# A nanobody against an EF0163 family protein from Enterococcus faecalis

The target, an EF0163 family protein or possibly one domain of it: TDFSLSESDSKAFSEERTRDTVSETTETSVKEMKVNNKELLQSFGEAYANYSSINDRNEKLKKLMTAECIKKNGIDVKTAVQLSSEGNVETVYQSGDNKYAVILTCKQSGRTIRVLLLASVKDGKISEMTYNTIKQEY

The starting nanobody: QVQLVEYGGGSVQAGGYLRLSCVASGSISSINAMGWYRQAPGKERELVASIDNDGFPLYADSVKGRFTISRDNAKNTVYLQMNSLKPEDTAVYYCAASTGSPGSASYWGQGTQVTVSS

Predicted starting complex, target first:
């Protein structure tokens, strides 16, 4: 039930209604919005896990974040620093209403790191976030 | 909140050197990395170098081999040793601290001018 696309539905109804991945052209249920948020968080995690440069990463992130979140996290800053990342989104958890946790495993500069992203969603965009790394033990 | 204060800017001839320092204070336990950005007149601010809590540095290609970033965790201070300075290094240099990902900045200093004369 990822999306459902009907505008002419009964406007007395705003709850889920269709089956599989829910999506509607003009109206979504709360359940459909939560599924769309998981897709958003998956994309968000993928952008942080896989990039050819920090500029590349930031261009992808700008499409997923509110303007305030972009500015607060420096996503609008360009850099000539070369850093690439190759990794996977391990898990997306919903930790509360519109609050999520995303776990990544990444390889950067020859070392493997794990990342915990905490995020809030507002109007289909990441509105708040933190990025926390866990160092590899030797 | 985190406060960052830069020291060490100034004017030098091409080929010279300067050392910048930045002292962090306040709620510093959340800082994942510190570094330096620069902005020349008419250009966008760019990351010059950063160093994370483990001491792993990142450098812009234009400064590799000439600049060295280091930190003193006991003093909550990050340093930028700038050797073999060139006129194109002229810019306002800003200390930055990140509570997030590589290349992000959450807190900024007020900046210090570096001028390299030919």
């Amino acid at each position: 039930t990822d999306f459902s696309l009907s505008e002419s539905d009964s406007k007395a109804f705003s709850e889920e209604r269709t089956r599989d991945t829910v999506s509607e052209t003009t109206e979504t249920s709360v359940k459909e919005m939560k599924v769309n948020n998981k897709e958003l968080l998956q994309s968000f995690g993928e952008a942080y896990a896989n990039y050819s440069s920090i500029n590349d990463r930031n261009e992808k992130l700008k499409k997923l974040m509110t303007a305030e979140c972009i500015k607060k996290n420096g996503i609008d800053v360009k850099t000539a620093v070369q850093l690439s990342s190759e990794g996977n989104v391990e898990t997306v958890y919903q930790s509360g209403d519109n609050k999520y946790a995303v776990i990544l495993t990444c390889k950067q500069s020859g070392r493997t790191i794990r990342v915990l992203l905490l995020a809030s969603v507002k109007d289909g965009k990441i509105s708040e976030m933190t990025y926390n790394t866990i160092k590899q033990e030797y | 909140q985190v406060q960052l204060v830069e020291y060490g800017g100034g004017s030098v001839q091409a080929g010279g050197y300067l050392r910048l320092s930045c002292v962090a204070s306040g709620s510093i336990s959340s800082i994942n990395a510190m570094g330096w950005y620069r902005q020349a007149p008419g250009k966008e601010r760019e990351l010059v170098a950063s160093i994370d809590n483990d001491g792993f540095p990142l450098y812009a290609d234009s400064v590799k081999g000439r600049f060295t970033i280091s930190r003193d965790n006991a003093k909550n201070t990050v340093y930028l040793q700038m050797n073999s300075l060139k006129p194109e290094d002229t810019a306002v240099y800003y200390c930055a601290a990140s509570t997030g990902s590589p290349g992000s900045a959450s807190y900024w200093g007020q900046g210090t001018q570096v001028t390299v004369s030919s």

The site combined helical residues, including target Tyr48, Arg57 and Asn73, a loop from Gly74 to Leu83, and the strand residues Arg111 and Tyr131. Numbering ran sequentially along each chain, without an antibody scheme.

In the starting nanobody, Asp52 and Asp54 of CDR2 formed salt bridges with target Arg111, and Asp54 also reached Lys135. In CDR3, Ser101 and Pro102 hydrogen-bonded to target Arg57, while the framework lay against target Val77 and Val81.

All structures and effects came from computation and interface scoring, with nothing measured experimentally. Each variant was made from the best design so far, the reference, and compared with it. Mutations always refer to the binder.

## CDR2 and CDR3

Asp52→Met with Leu58→Asp, both in CDR2, gave a poorer predicted binder, which could not be placed reliably on the target. Binder Asp52 had paired with target Arg111, and binder Leu58 had covered target Val81 and Leu83. Removing a salt bridge or putting a charge beside hydrophobic residues could each have been costly.

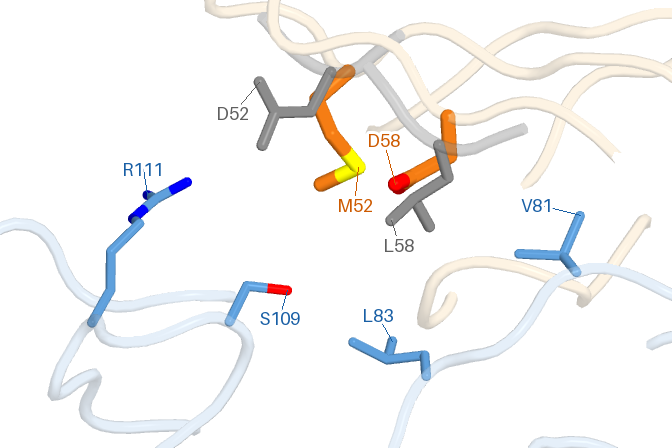
Leu58→Asp and Asp52→Met near target Val81, Leu83 and Arg111, with old side chains in gray, new ones in orange and target residues in blue. The close-ups each come from a single predicted structure, whose polar contacts are dashed; the text counts only contacts that most of the models share.

Ser106→Ile in CDR3 left the modelled interaction essentially unchanged. The serine had grazed target Lys72, whereas isoleucine rested against Asn73. Extra hydrophobic surface apparently offered little beside this polar residue, and the starting design remained the reference.

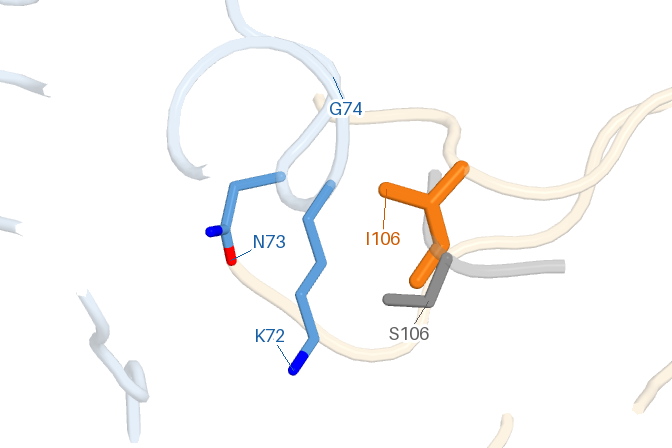
Ser106→Ile beside target Lys72, Asn73 and Gly74.

The predicted effect of Asp52→Ser with Ala105→His was negative, and no dependable pose emerged. Serine could not supply the charge that had paired with target Arg111. Histidine added bulk in CDR3, where alanine had only skimmed target Lys72, Asn73 and Gly74. Either could have been responsible.

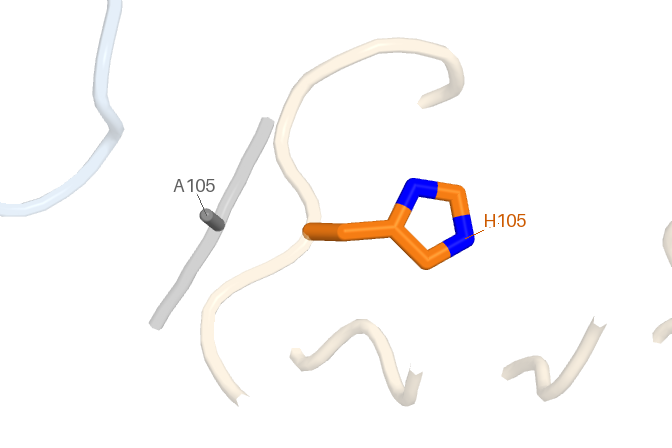
Ala105→His, with no target residue close enough to be drawn.

Phe56→Gln with Ser101→Tyr was computed to be unfavorable, leaving the binding geometry uncertain. Binder Phe56 had lain against target Arg111, a natural partner for an aromatic ring. Binder Ser101 had nestled against target Tyr48 and Tyr131, where another tyrosine may have been too large.

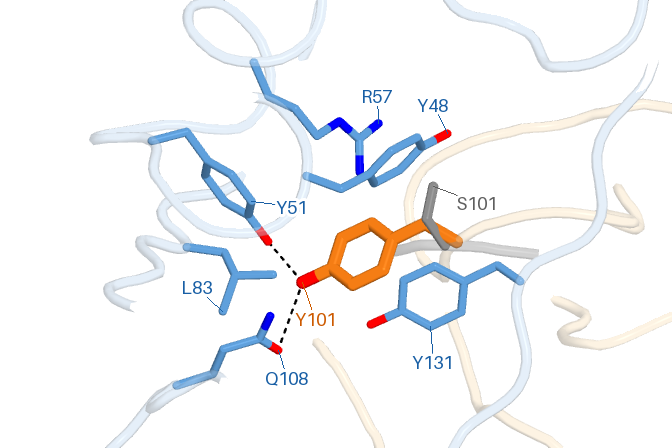
Ser101→Tyr among target Tyr48, Arg57 and Tyr131.

## The CDR3 tip and its surroundings

With Ser104→Thr, the modelled interaction got stronger. A glancing contact with target Asn73 became real packing, plausibly because threonine added a methyl group while keeping the hydroxyl. Binder Asp54 lost its salt bridge to target Lys135, but the variant still became the reference.

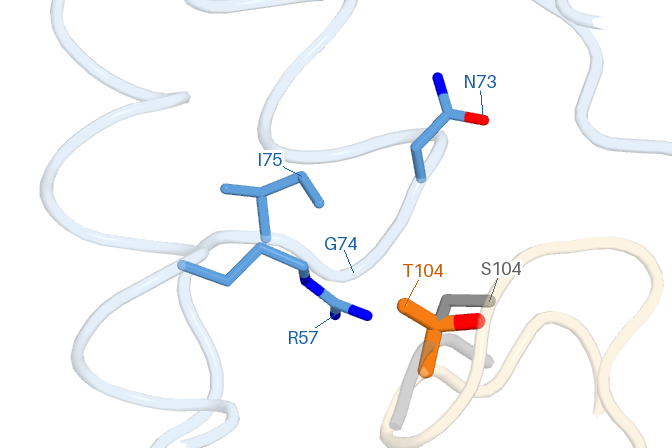
Ser104→Thr near target Arg57, Asn73, Gly74 and Ile75.

Gly103→Ala was inferior by the score and had no trustworthy pose. The glycine had only brushed target Ile54 and Gly74. Since this was the sole mutation, the loop may have needed either the free space or the backbone angles that glycine allows.

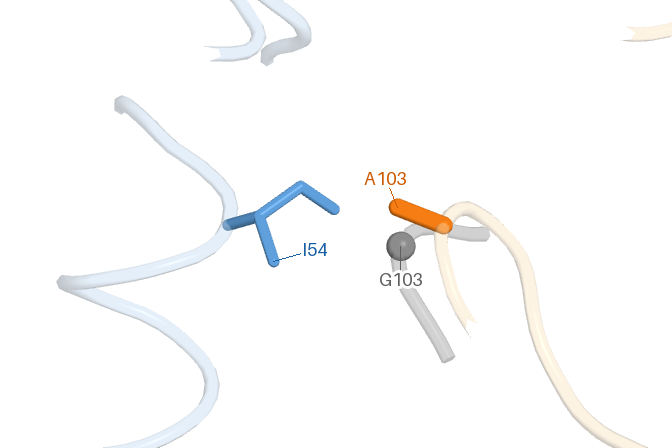
Gly103→Ala beside target Ile54.

Phe56→Tyr with Ser106→Asn weakened the modelled interaction. The binder's ring at 56 stayed on target Arg111 but no longer packed against Ser109. At 106, where serine had no lasting partner, asparagine just reached target Lys72. These small shifts did not clearly explain the decline.

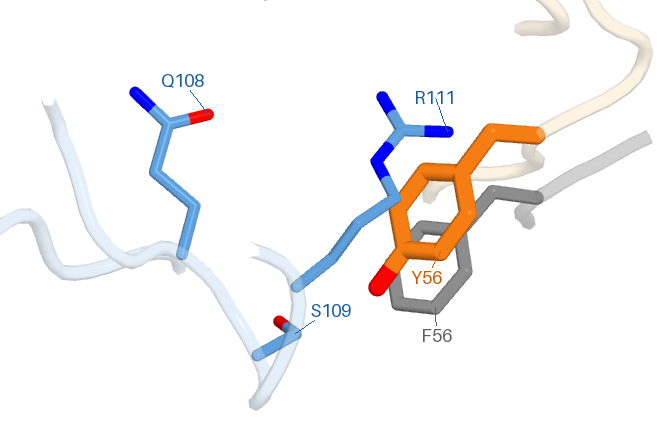
Phe56→Tyr near target Gln108, Ser109 and Arg111.

Asn53→Ser with Ser101→Ala produced a better predicted binder, and both were carried forward. In CDR2, Ser53 lightly touched target Lys135, where asparagine had made no stable contact. Binder Ala101 gave up the hydrogen bond to target Arg57 but stayed against Tyr48 and Tyr131. A methyl group may have suited those rings, although the pairing left the credit uncertain.

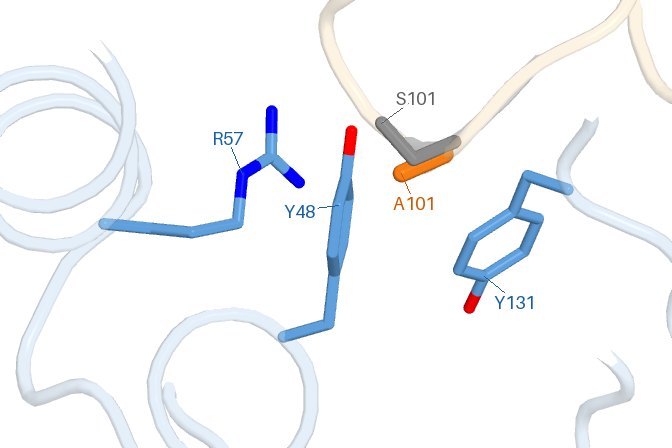
Ser101→Ala with target Tyr48, Arg57 and Tyr131.

Phe56→Asp with Ala101→Leu was computed to be strongly unfavorable, and the complex could not be modelled with confidence. Aspartate offered target Arg111 an opposite charge but removed the ring that had covered it. Leucine may also have overfilled the space alanine had occupied by target Tyr48 and Tyr131.

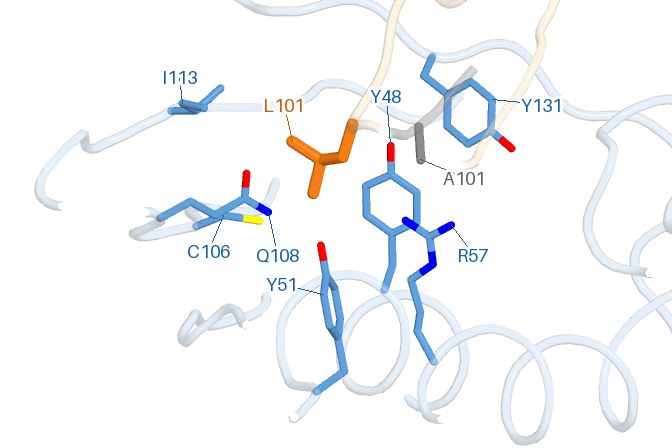
Ala101→Leu among target residues including Tyr48, Arg57 and Tyr131.

Ala101→Ser with Thr104→Ser had a large negative predicted effect, with no reliable pose. Alanine had sat against the target tyrosines, while threonine had made only light contacts with target Arg57, Asn73, Gly74 and Ile75. These reversions left Ser53 as the only difference from the start, suggesting that it could not sustain the earlier gains alone.

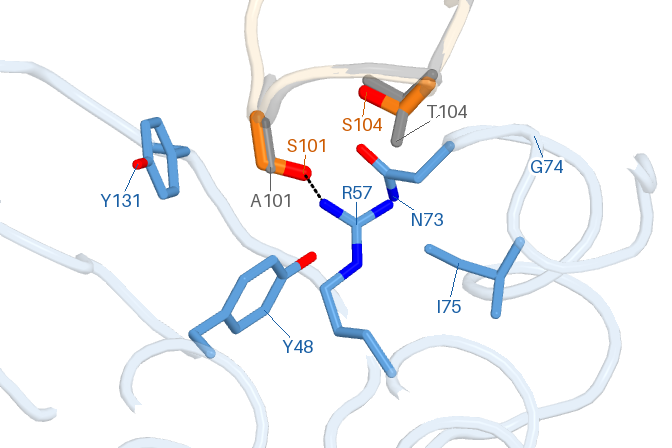
Ala101→Ser and Thr104→Ser near target Tyr48, Arg57, Asn73, Ile75 and Tyr131.

## Around target Val81, Leu83 and Tyr131

Asn32→Ser with Leu58→Tyr made a much poorer predicted binder. In CDR1, Asn32 had hydrogen-bonded to the backbone of target Tyr131, which the shorter serine only grazed. Binder Tyr58 kept leucine's contact with target Leu83 but lost Val81. Either loss could have mattered.

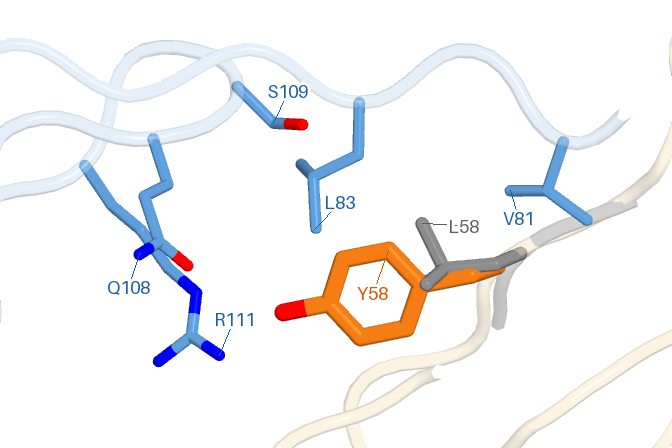
Leu58→Tyr near target Val81, Leu83 and Arg111.

Under Ser53→Asn and Ala101→Leu, the modelled interaction got weaker. Binder Asn53 lost the faint contact with target Lys135, and the pose shifted, moving residue 101 from target Tyr48 and Tyr131 to Asn73, Ile75 and Met129. Binder Asn32 lost its hydrogen bond, Leu58 left target Val81, and Pro102 left target Leu83. This suggested that leucine was too large for alanine's place.

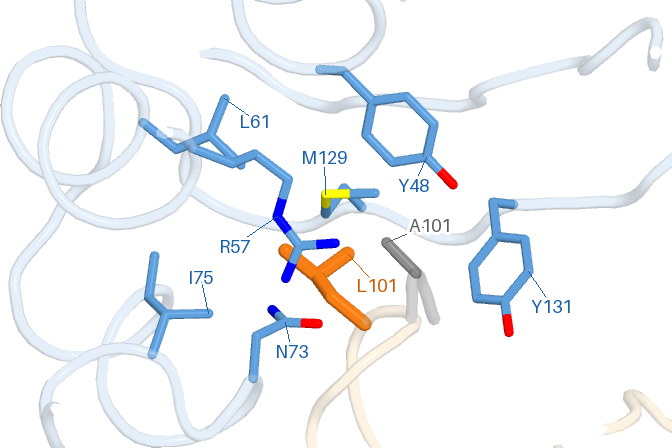
Ala101→Leu with target Tyr48, Asn73, Ile75, Met129 and Tyr131.

Asp52→Glu with Leu58→Phe was far inferior by the score. Glutamate kept the negative charge, yet the salt bridge to target Arg111 faded to a slight touch, so side-chain length may have mattered. Phenylalanine at binder position 58, like tyrosine, held on to target Leu83 and lost Val81.

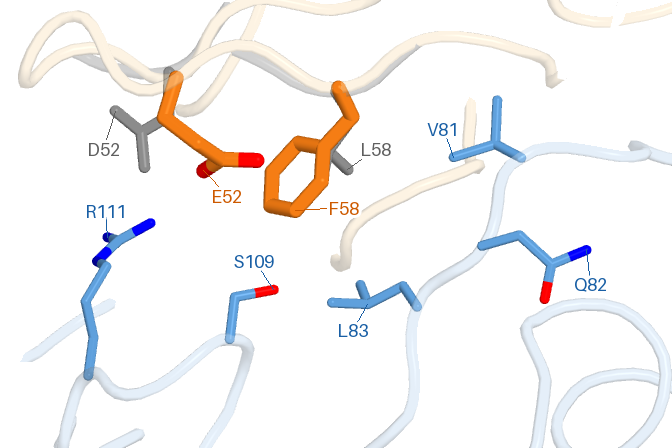
Leu58→Phe and Asp52→Glu near target Val81, Leu83 and Arg111.

Pro102→Val with Ser106→Asn was computed to be favorable and became the reference. Binder Val102 kept the backbone hydrogen bond to target Arg57, though not proline's packing against Leu83 and Tyr131. Where serine had lacked a steady partner, binder Asn106 hydrogen-bonded to the backbone of target Lys72 and rested on Asn73.

The intervening loop engaged too. The backbone of binder Gly103 bonded to target Asn58, Thr104 packed against target Ile75, and Ala105 formed a backbone-to-backbone hydrogen bond with target Gly74. Removing proline's constraint may have let CDR3 settle, which could explain why Asn106 found a bond it had lacked earlier, but neither mutation was tested alone.

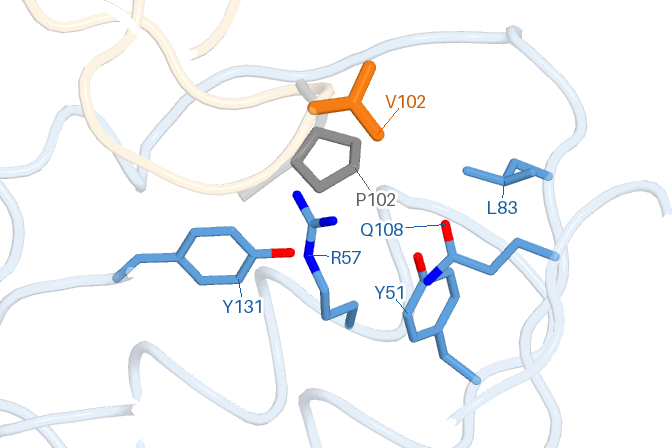
Pro102→Val near target Arg57, Leu83 and Tyr131.

## CDR2 and the neighboring framework

The predicted effect of Ala33→Val with Phe56→Tyr was positive, and both were kept. Neither residue at CDR1 position 33 made lasting contact with the target. Binder Tyr56 stayed on target Arg111 without phenylalanine's packing against Ser109, and binder Ala101 lost its contact with target Tyr48. The contacts did not explain the gain, and Tyr56 had earlier appeared in an inferior variant.

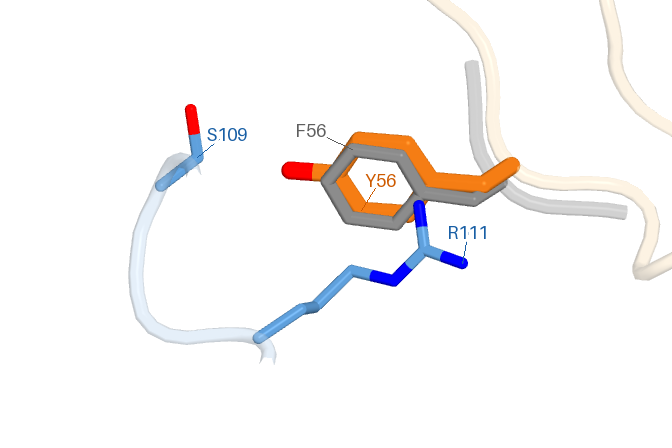
Phe56→Tyr beside target Ser109 and Arg111.

Leu58→Asn was superior by the score and became the reference. The binder's asparagine kept contact with target Val81 while releasing Leu83. In the framework, Glu46 gained packing against target Lys78, Thr79 and Ala80, although Asp61 lost a hydrogen bond to target Gln82. A compact, neutral side chain may have let the framework settle against this target loop.

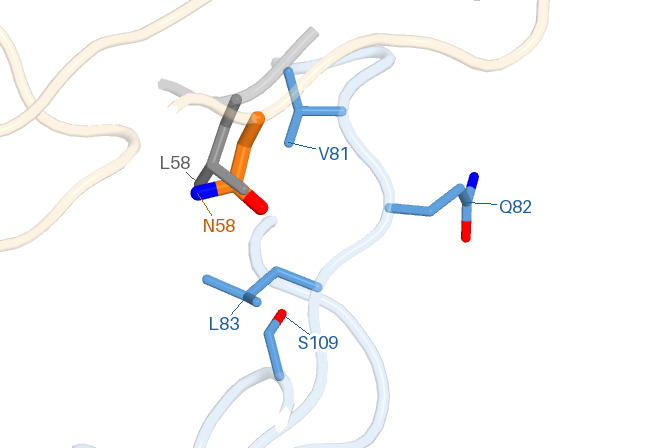
Leu58→Asn near target Val81, Gln82 and Leu83.

Ala101→Pro gave a poorer predicted binder. Proline packed against target Tyr48 and Tyr131, as alanine had in this reference, and added Arg57. However, binder Asn32 lost its hydrogen bond to target Tyr131, and binder Glu46 left target Lys78 and Thr79. The rigid ring may have gained local contact at the expense of the wider fit.

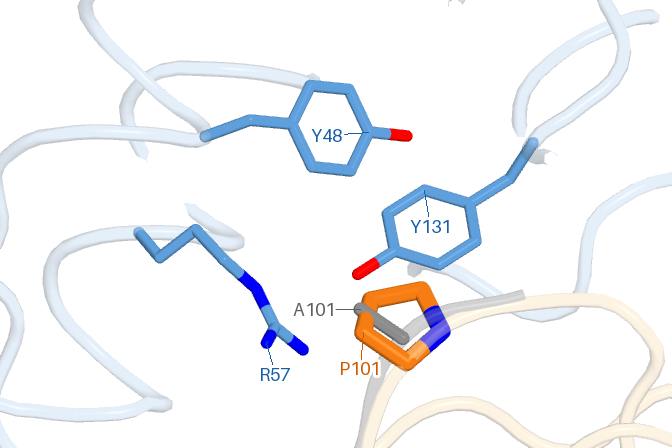
Ala101→Pro with target Tyr48, Arg57 and Tyr131.

With Tyr56→Phe and Tyr59→Phe, the modelled interaction got much weaker. Binder Phe56 packed against target Ser109 and Arg111, just as tyrosine had in this reference. Binder Phe59 still skimmed target Val81 but no longer Gln82, and binder Glu46 lost its packing against target Lys78, Thr79 and Ala80. One or both hydroxyls may have helped position the framework, though the contacts did not show how.

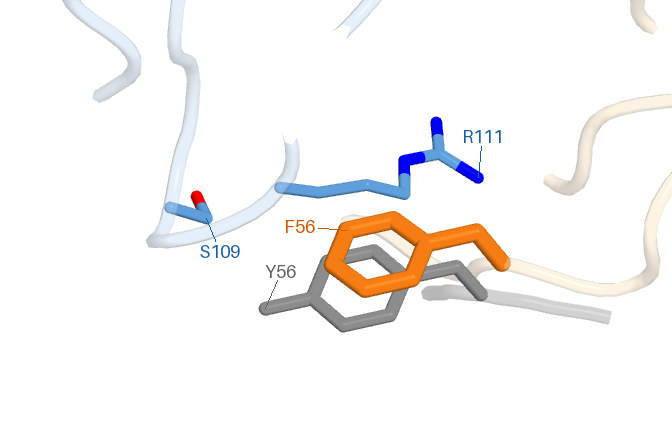
Tyr56→Phe beside target Ser109 and Arg111.

## What the target wants

The best design overall was the Leu58→Asn variant: QVQLVEYGGGSVQAGGYLRLSCVASGSISSINVMGWYRQAPGKERELVASIDSDGYPNYADSVKGRFTISRDNAKNTVYLQMNSLKPEDTAVYYCAASTGAVGTANYWGQGTQVTVSS

It carried Ala33→Val, Asn53→Ser, Phe56→Tyr, Leu58→Asn, Ser101→Ala, Pro102→Val, Ser104→Thr and Ser106→Asn. It was a far better predicted binder than the start, with a confidently modelled interface.

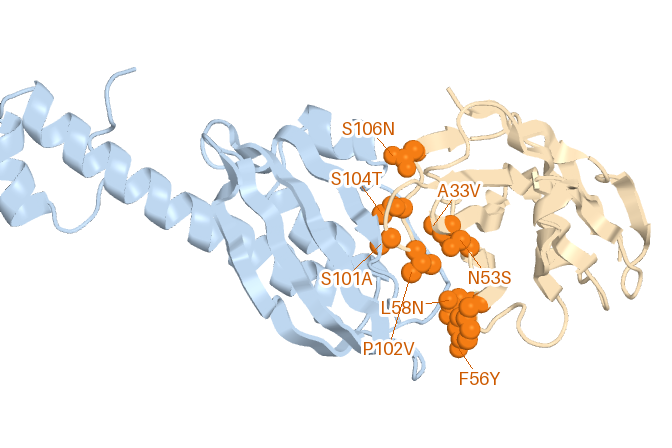
The final complex, with the target in pale blue, the binder in pale orange and side chains that differ from the start as orange spheres.

Around target Arg111 and Lys135, the predictions favored aspartates at binder positions 52 and 54 and an aromatic ring at 56, tyrosine in the best design. Binder Asn32 supplied a hydrogen bond to the backbone of target Tyr131.

In CDR3, they favored a small Ala101 against target Tyr48 and Tyr131, followed by Val102, Gly103, Thr104, Ala105 and Asn106. Much of this loop's modelled grip came from backbone hydrogen bonds, reaching target Arg57, Asn58 and Gly74.

Along target Val77 to Val81, they favored a compact, neutral Asn58 on the binder and close framework contact through Tyr37, Glu46, Leu47, Ala60 and Trp108.

The predictions argued against adding a side chain at binder position 103 or placing proline at 101. With less certainty, because the mutations came in pairs, they also disfavored bulk at 101 or 105, aromatics or aspartate at 58, replacing Asn32 or Asp52, losing the ring at 56, and removing the hydroxyls of Tyr56 and Tyr59 together.